# Refining a minibinder against a Uma2 family endonuclease

The target is a bacterial endonuclease of the Uma2 family.

Target sequence: MIHREETVLQDWDLTQIINGKEIMSPSPKSYHQKISKRIHRILDGYVEKENLGEIYNAPLDVILEEDINRVQPDLIFISKENADIVKDWIRGVPDLLVEIVSKSSFHLDTIEKKELYEKYSVKEYWIVLPEYATVEIYSLDGNQYKLFSTATDDQVVKSKLLNGLSFSVAPLFE

Starting binder: MSEETIDAIAFLFMEFFKKAPPELRQLVSKAMAEFLLKPRSDLFETAEEEMEKRLPENPEILEEFKRELEELRRALQ

Predicted starting complex, target first:
Amino acid sequence: MIHREETVLQDWDLTQIINGKEIMSPSPKSYHQKISKRIHRILDGYVEKENLGEIYNAPLDVILEEDINRVQPDLIFISKENADIVKDWIRGVPDLLVEIVSKSSFHLDTIEKKELYEKYSVKEYWIVLPEYATVEIYSLDGNQYKLFSTATDDQVVKSKLLNGLSFSVAPLFE
Amino acid sequence: MSEETIDAIAFLFMEFFKKAPPELRQLVSKAMAEFLLKPRSDLFETAEEEMEKRLPENPEILEEFKRELEELRRALQ
């Protein structure tokens, strides 16, 4: 018998679980962290200004379904209205998730996690593609994701959920 | 016709993104995004359609993409 508390003795467990399958990821590279910090500043600046909720960053578990779907997204937005899901870890469905794609995570982030987040009705999903100098923003329309906004190089991307947030993507990849 | 096929086609989009003139890069990137969003019943046809929608004024690039996509189809069968 396996309990949630059995994993408490391994608080440093960075394993994700996608549809019951454990996934190990390497430590992120410094460039990934630089991009993450830049996105975090953009999100947090807007969310604080508009008093909309909280931004969190990896490592942090988001438990969509105990023992079946546990992820560690690069950035996480949780609205004030959804604050109940914030426990010691996140237990529930965040409003907006961000993944910064590496070569080793391409399939996971662009296909598996996109399908997973759609299934759990995450309202907005950002796929950040450094090798393509691109940000893609998917928004939930009913129960299906649509590509709401995308920007490459010096173009501007915009959020549907955070209405009024837009930014040029090139500075993220400098 | 699965993860391997999808990944191989996505790699082809990346190669064309790298060789595309700057003004066309966003169109190739968007084609890949829409390809990855669509149902997976007809991967090669879908990839071709997404590029065709976006690059009608660039027949040389489009025809090269079609050629390499067909080569990939044969290699994976």

All structures and binding outcomes here are computed predictions, not measurements.

## The first helix and its neighbours

Step 1. Mutating the binder with Asp7→Ser and Gln26→His seems to leave predicted affinity intact. In the first helix, Ser7 gives up the packing and hydrogen bond that aspartate makes with target His107. In the second, His26 lies against target Thr152 and Gln155, as glutamine does. Elsewhere, binder Leu36 gains contact with target Phe106, while binder Arg40 loses its salt bridge to target Glu115. These changes may balance out, and the starting design remains the incumbent, the best so far.

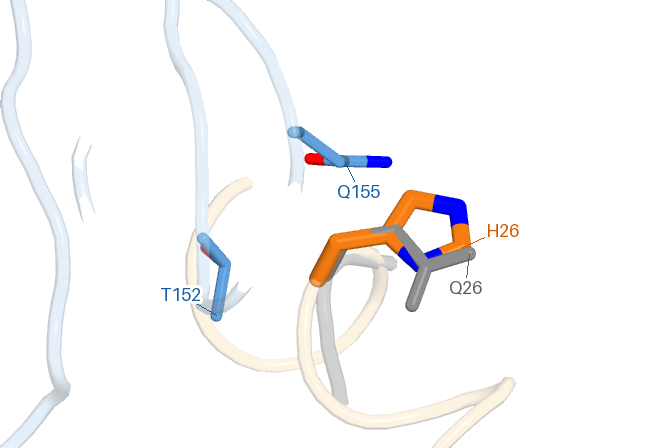
Gln26→His beside target Thr152 and Gln155, with the old side chain gray, the new one orange and target residues blue. Throughout, dashed lines are the polar contacts of just the one model drawn; only those that persist from model to model count as bonds in the text.

Step 2. The expected effect of Glu3→His with Phe17→Glu on affinity is detrimental. In the incumbent, Glu3 rests on target His107 and Phe17 on target Tyr132 and Thr152, whereas the variant cannot be placed reliably. Exchanging a packed ring for a carboxylate that prefers water is a plausible cause, though the two mutations are not separated.

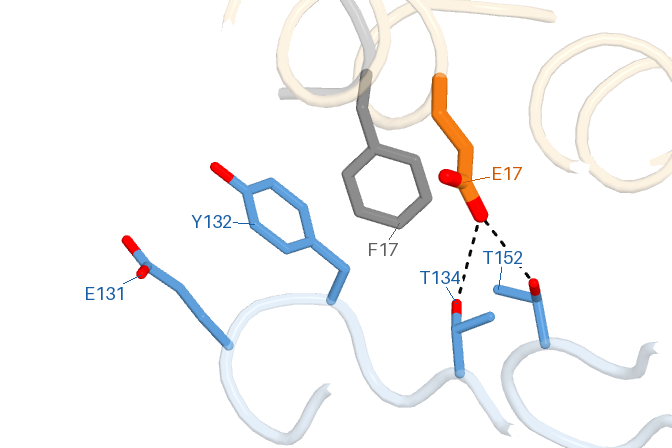
Phe17→Glu with target Glu131, Tyr132, Thr134 and Thr152.

Step 3. In short, Met14→Arg with Phe17→Tyr predicts much worse binding. Both original side chains lean on target Tyr132, and no dependable arrangement emerges for their replacements. Adding a charge and a hydroxyl may spoil a patch that suits nonpolar groups.

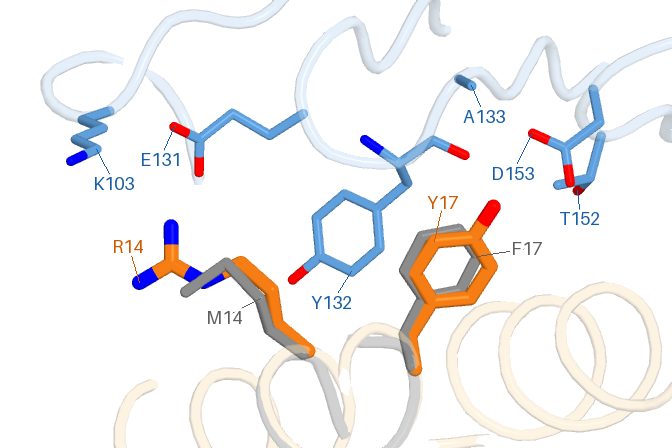
Met14→Arg and Phe17→Tyr, overlaid on the incumbent's pose near target Glu131, Tyr132 and Thr152.

## The salt bridges and the second helix

Step 4. Arg25→Gln with Ala33→Gln seems to diminish modelled affinity sharply. Binder Arg25 forms a salt bridge with target Asp153, which neutral glutamine cannot reproduce. Binder Ala33 just grazes target Lys114, Glu136, Tyr138 and Leu147, where a longer side chain may lack room. The variant's pose is uncertain, and either mutation could be responsible.

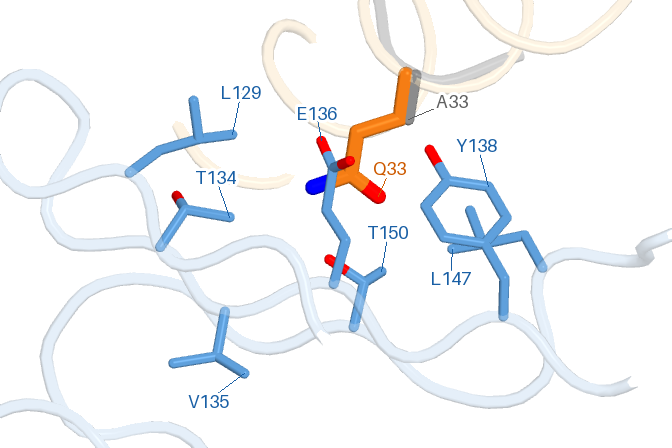
Ala33→Gln, overlaid on the incumbent's pose near target Glu136, Tyr138 and Leu147.

Step 5. The computed effect of Arg25→Val with Arg40→Phe is strongly detrimental. These arginines, one in the second helix and one in the following loop, pair with target Asp153 and Glu115 respectively. The variant finds no convincing position, perhaps because hydrophobic replacements offer nothing to either carboxylate.

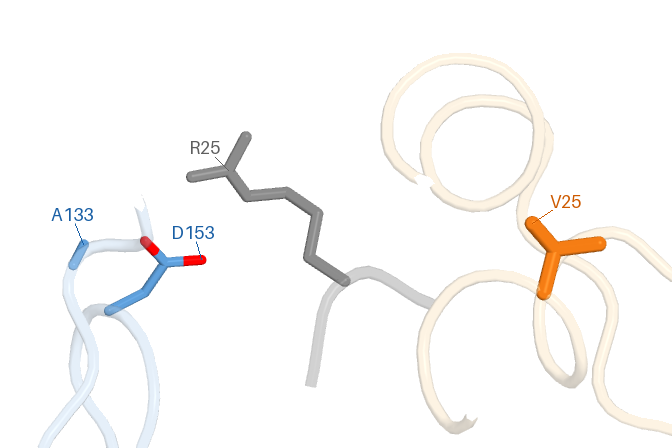
Arg25→Val, overlaid on the incumbent's pose beside target Ala133 and Asp153.

Step 6. For Met14→Lys with Arg40→Asn, the prediction in brief is worse binding. Lys14 still touches target Tyr132 and adds a salt bridge to target Asp153, but Asn40 loses the bridge to target Glu115 and finds no lasting partner. A new ion pair therefore need not bring a net gain. The cost of stripping water from lysine, or the lost loop contact, may outweigh it.

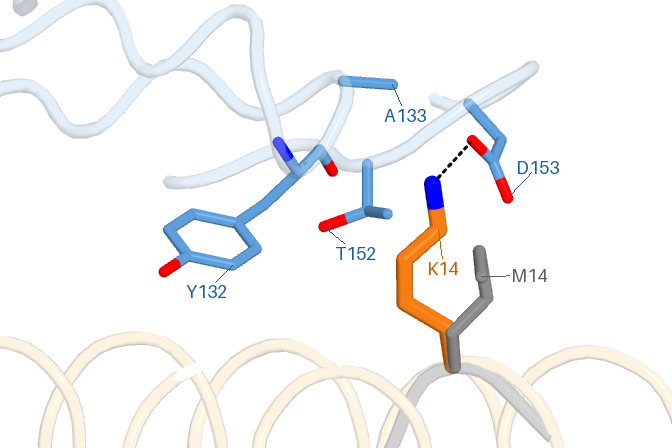
Met14→Lys near target Tyr132 and Asp153, with the old binder overlaid on the new pose.

Step 7. Ser29→Arg with Leu36→Asp seems to diminish predicted affinity greatly. In the second helix, Ser29 brushes target Thr134, Glu136 and Thr152, while Leu36 sits against target Ile111. With no trustworthy structure for the variant, the explanation is an inference: arginine may crowd a small site, and aspartate is a poor partner for isoleucine's hydrocarbon.

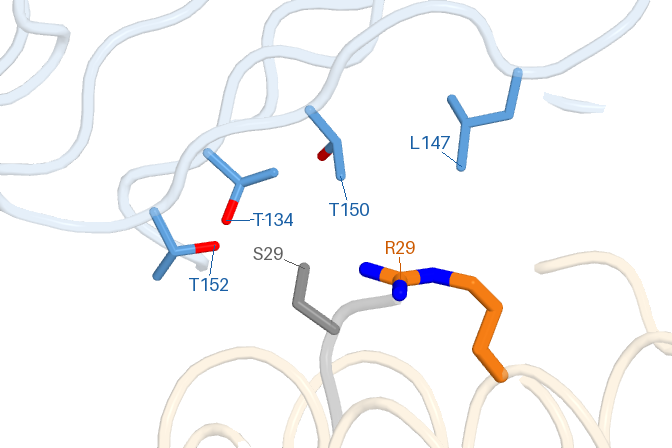
Ser29→Arg, overlaid on the incumbent's pose near target Thr134, Thr150 and Thr152.

## Around target Tyr132, Phe106 and His107

Step 8. The effect of Phe17→Thr with Gln26→Asp on affinity is expected to be detrimental. The original residues share target Thr152, with Phe17 also reaching target Tyr132 and Gln26 reaching target Gln155. Both replacements are shorter and may leave this surface uncovered, although the variant's placement is unresolved.

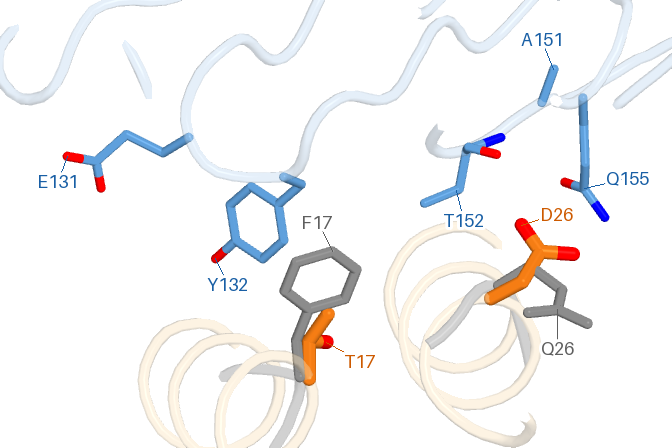
Phe17→Thr and Gln26→Asp, overlaid on the incumbent's pose near target Tyr132, Thr152 and Gln155.

Step 9. Put briefly, Glu3→Tyr, Asp7→Glu and Met14→Ala together predict worse binding. Binder Glu3 and Asp7 both meet target His107, and Met14 meets target Tyr132. The new contacts cannot be assigned. Larger side chains at 3 and 7 could disturb the fit at the histidine, while alanine probably cannot supply methionine's packing.

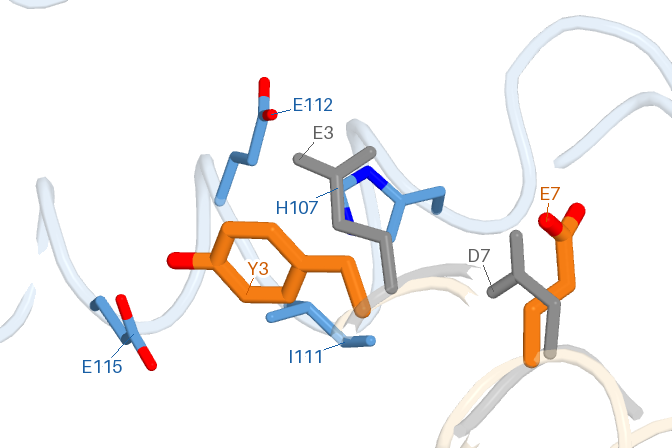
Glu3→Tyr and Asp7→Glu with target His107, Ile111, Glu112 and Glu115.

Step 10. Met14→Asp with Glu34→Val seems to diminish computed affinity severely. No reliable complex results. Aspartate replaces the methionine on target Tyr132 with a short, charged group that target Glu131 may repel. Binder Glu34 only skims target Leu147, but valine is less favorable in a helix and could share the blame.

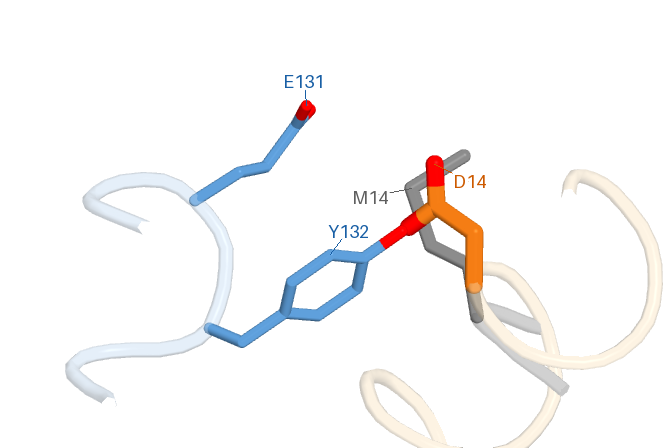
Met14→Asp beside target Glu131 and Tyr132.

Step 11. The predicted effect of Asp7→His with Met32→Phe is detrimental. Binder residue 7 leaves target His107 to lie on target Phe106 and hydrogen-bond to target Tyr132, while residue 32 moves from that phenylalanine to that tyrosine. Binder Ala33 gains contact with target Leu147, but Arg25 loses its bridge to target Asp153 and Gln26 parts from target Gln155. The new rings appear to shift the binder at the expense of existing contacts.

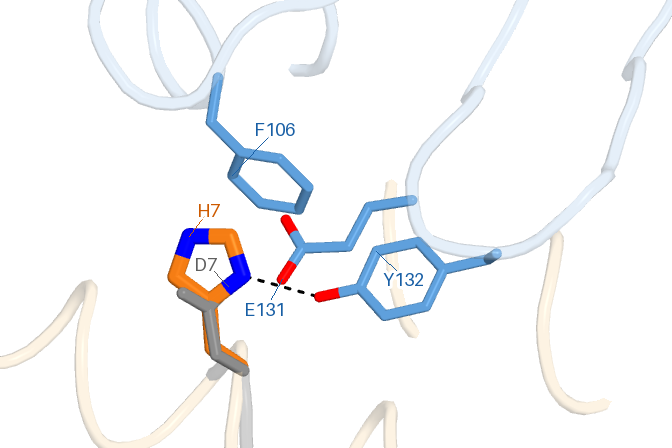
Asp7→His near target Phe106, Glu131 and Tyr132, with the old binder overlaid on the new pose.

Step 12. In short, Asp7→Leu with Ser29→Leu is expected to give much worse binding. The variant has no well-defined pose. Leu7 cannot make aspartate's hydrogen bond to target His107, but step 1 loses that bond without a net penalty. Suspicion thus leans toward the bulk of Leu29 beside target Thr134 and Thr152, which serine only just meets.

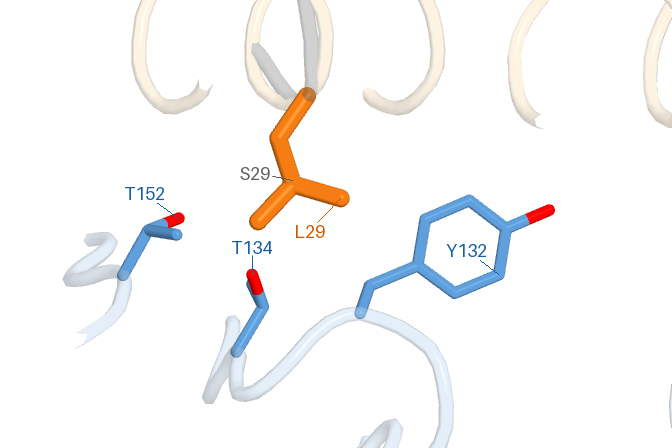
Ser29→Leu, overlaid on the incumbent's pose near target Tyr132, Thr134 and Thr152.

## The binder's N-terminal end and the target's strands

Step 13. Glu3→Lys with Gln26→His seems to enhance predicted affinity, and this variant becomes the incumbent. Lys3 keeps the contact with target His107 while removing a negative charge close to target Glu112. His26 retains the packing against target Thr152 and Gln155. As in step 1, binder Leu36 gains target Phe106 and binder Arg40 loses its salt bridge. Since that earlier variant also carries His26 and shows no gain, relief of repulsion at position 3 is the likelier cause, though neither mutation is tested alone.

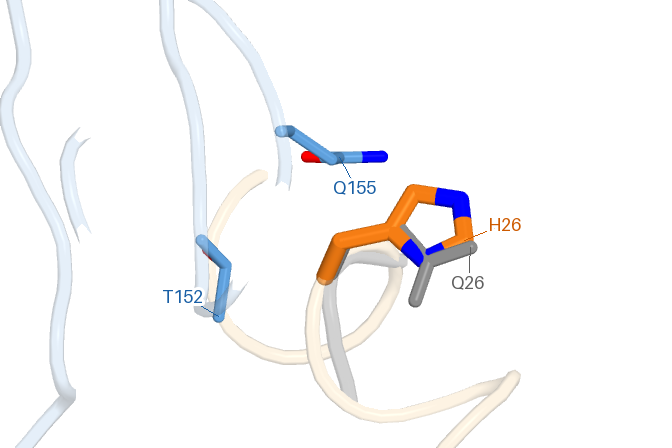
Gln26→His with target Thr152 and Gln155.

Step 14. The modelled effect of Phe17→Ile with Leu37→Phe on the new incumbent is strongly detrimental. Binder Phe17 covers target Tyr132 and Thr152, and Leu37 fits among target Lys114, Tyr138 and Tyr145. The variant cannot be positioned with any certainty. Isoleucine may lack the breadth needed at 17, and a rigid ring may not fit at 37.

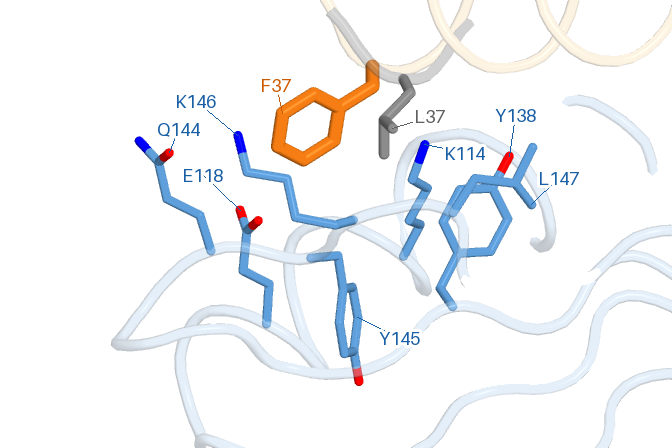
Leu37→Phe among target Lys114, Tyr138, Tyr145 and Leu147.

Step 15. For Phe11→Leu with Ser29→Ala, the prediction in brief is better binding, and both are carried forward. Binder residue 11, in the first helix, has no persistent target contact before or after. Ser29, which in the incumbent hydrogen-bonds to target Thr134, becomes an alanine in light contact with target Thr134, Glu136 and Thr152. The contacts do not explain the gain. Both replacements favor helices, so a steadier binder fold is one possibility.

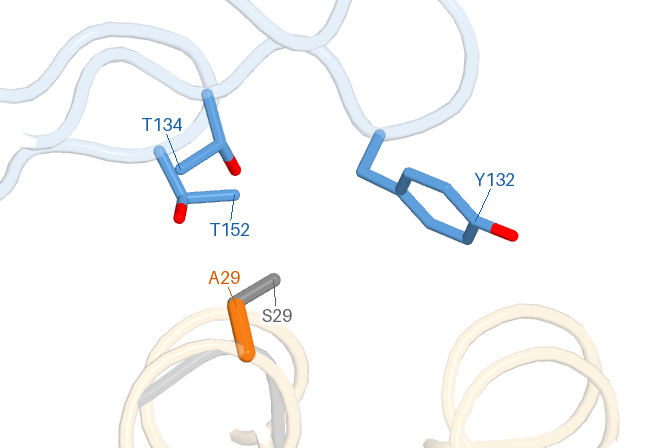
Ser29→Ala with target Tyr132, Thr134 and Thr152.

Step 16. Asp7→Ser, Val28→Ile and Glu34→Leu together seem to enhance computed affinity, and all three are kept. Ser7 trades a hydrogen bond to target His107 for a glancing touch, and residue 28 makes no sustained target contact in either form. Leu34 rests on target Leu147, as glutamate does in the incumbent, but offers a better hydrophobic match. Binder Lys3 also gains a salt bridge to target Glu112. The leucine pairing and the new bridge may both help, but their shares cannot be separated.

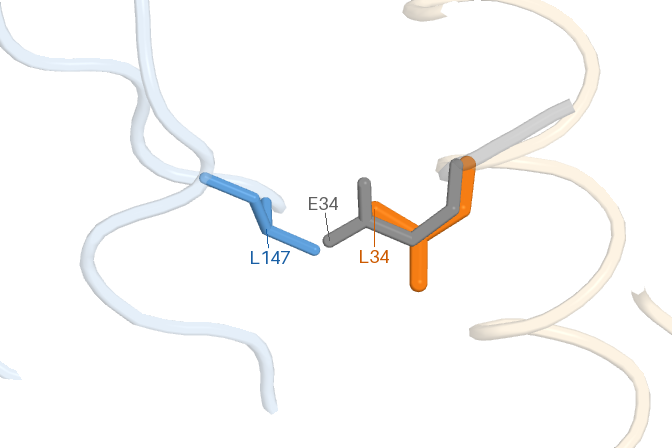
Glu34→Leu beside target Leu147.

## The interface as a whole

The design from step 16 is the best overall, with a confidently modelled interface and far better predicted binding than the start. It carries Glu3→Lys, Asp7→Ser, Phe11→Leu, Gln26→His, Val28→Ile, Ser29→Ala and Glu34→Leu.

Final binder: MSKETISAIALLFMEFFKKAPPELRHLIAKAMALFLLKPRSDLFETAEEEMEKRLPENPEILEEFKRELEELRRALQ

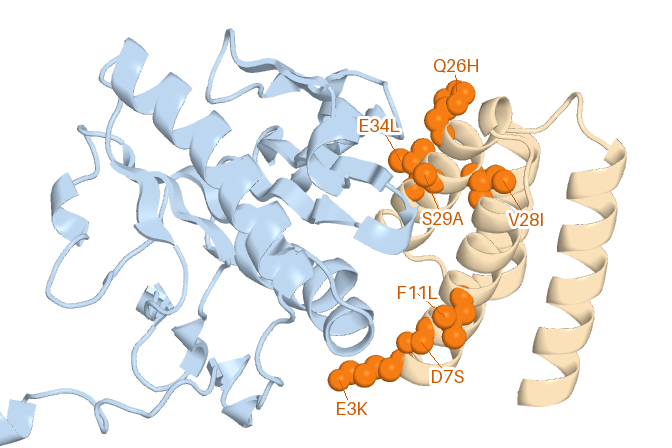
The final complex, with the target pale blue, the binder pale orange and side chains that differ from the start as orange spheres.

The predictions favor a largely nonpolar face spread across two binder helices. Met14, Phe17 and Met32 gather on target Tyr132, while Ala10, Met32 and Leu36 cover target Phe106. Binder Ile6 and Leu36 meet target Ile111, Leu34 meets target Leu147, and Leu37 lies against target Lys114 and Tyr138.

Around this face they favor positive side chains opposite the target's acids: binder Lys3 with target Glu112, Lys18 with target Glu131, and Arg25 with target Asp153. Binder position 26 accepts glutamine or histidine, and the Asp7 hydrogen bond and Arg40 salt bridge appear dispensable.

Because mutations always come in groups, the cautions are inferences. Every variant that replaces binder Met14, Phe17 or Arg25 is predicted to bind worse. The predictions favor keeping those three and the leucines at 36 and 37, holding positions 29 and 33 small, and avoiding both charge within the nonpolar face and an acidic side chain next to target Glu112.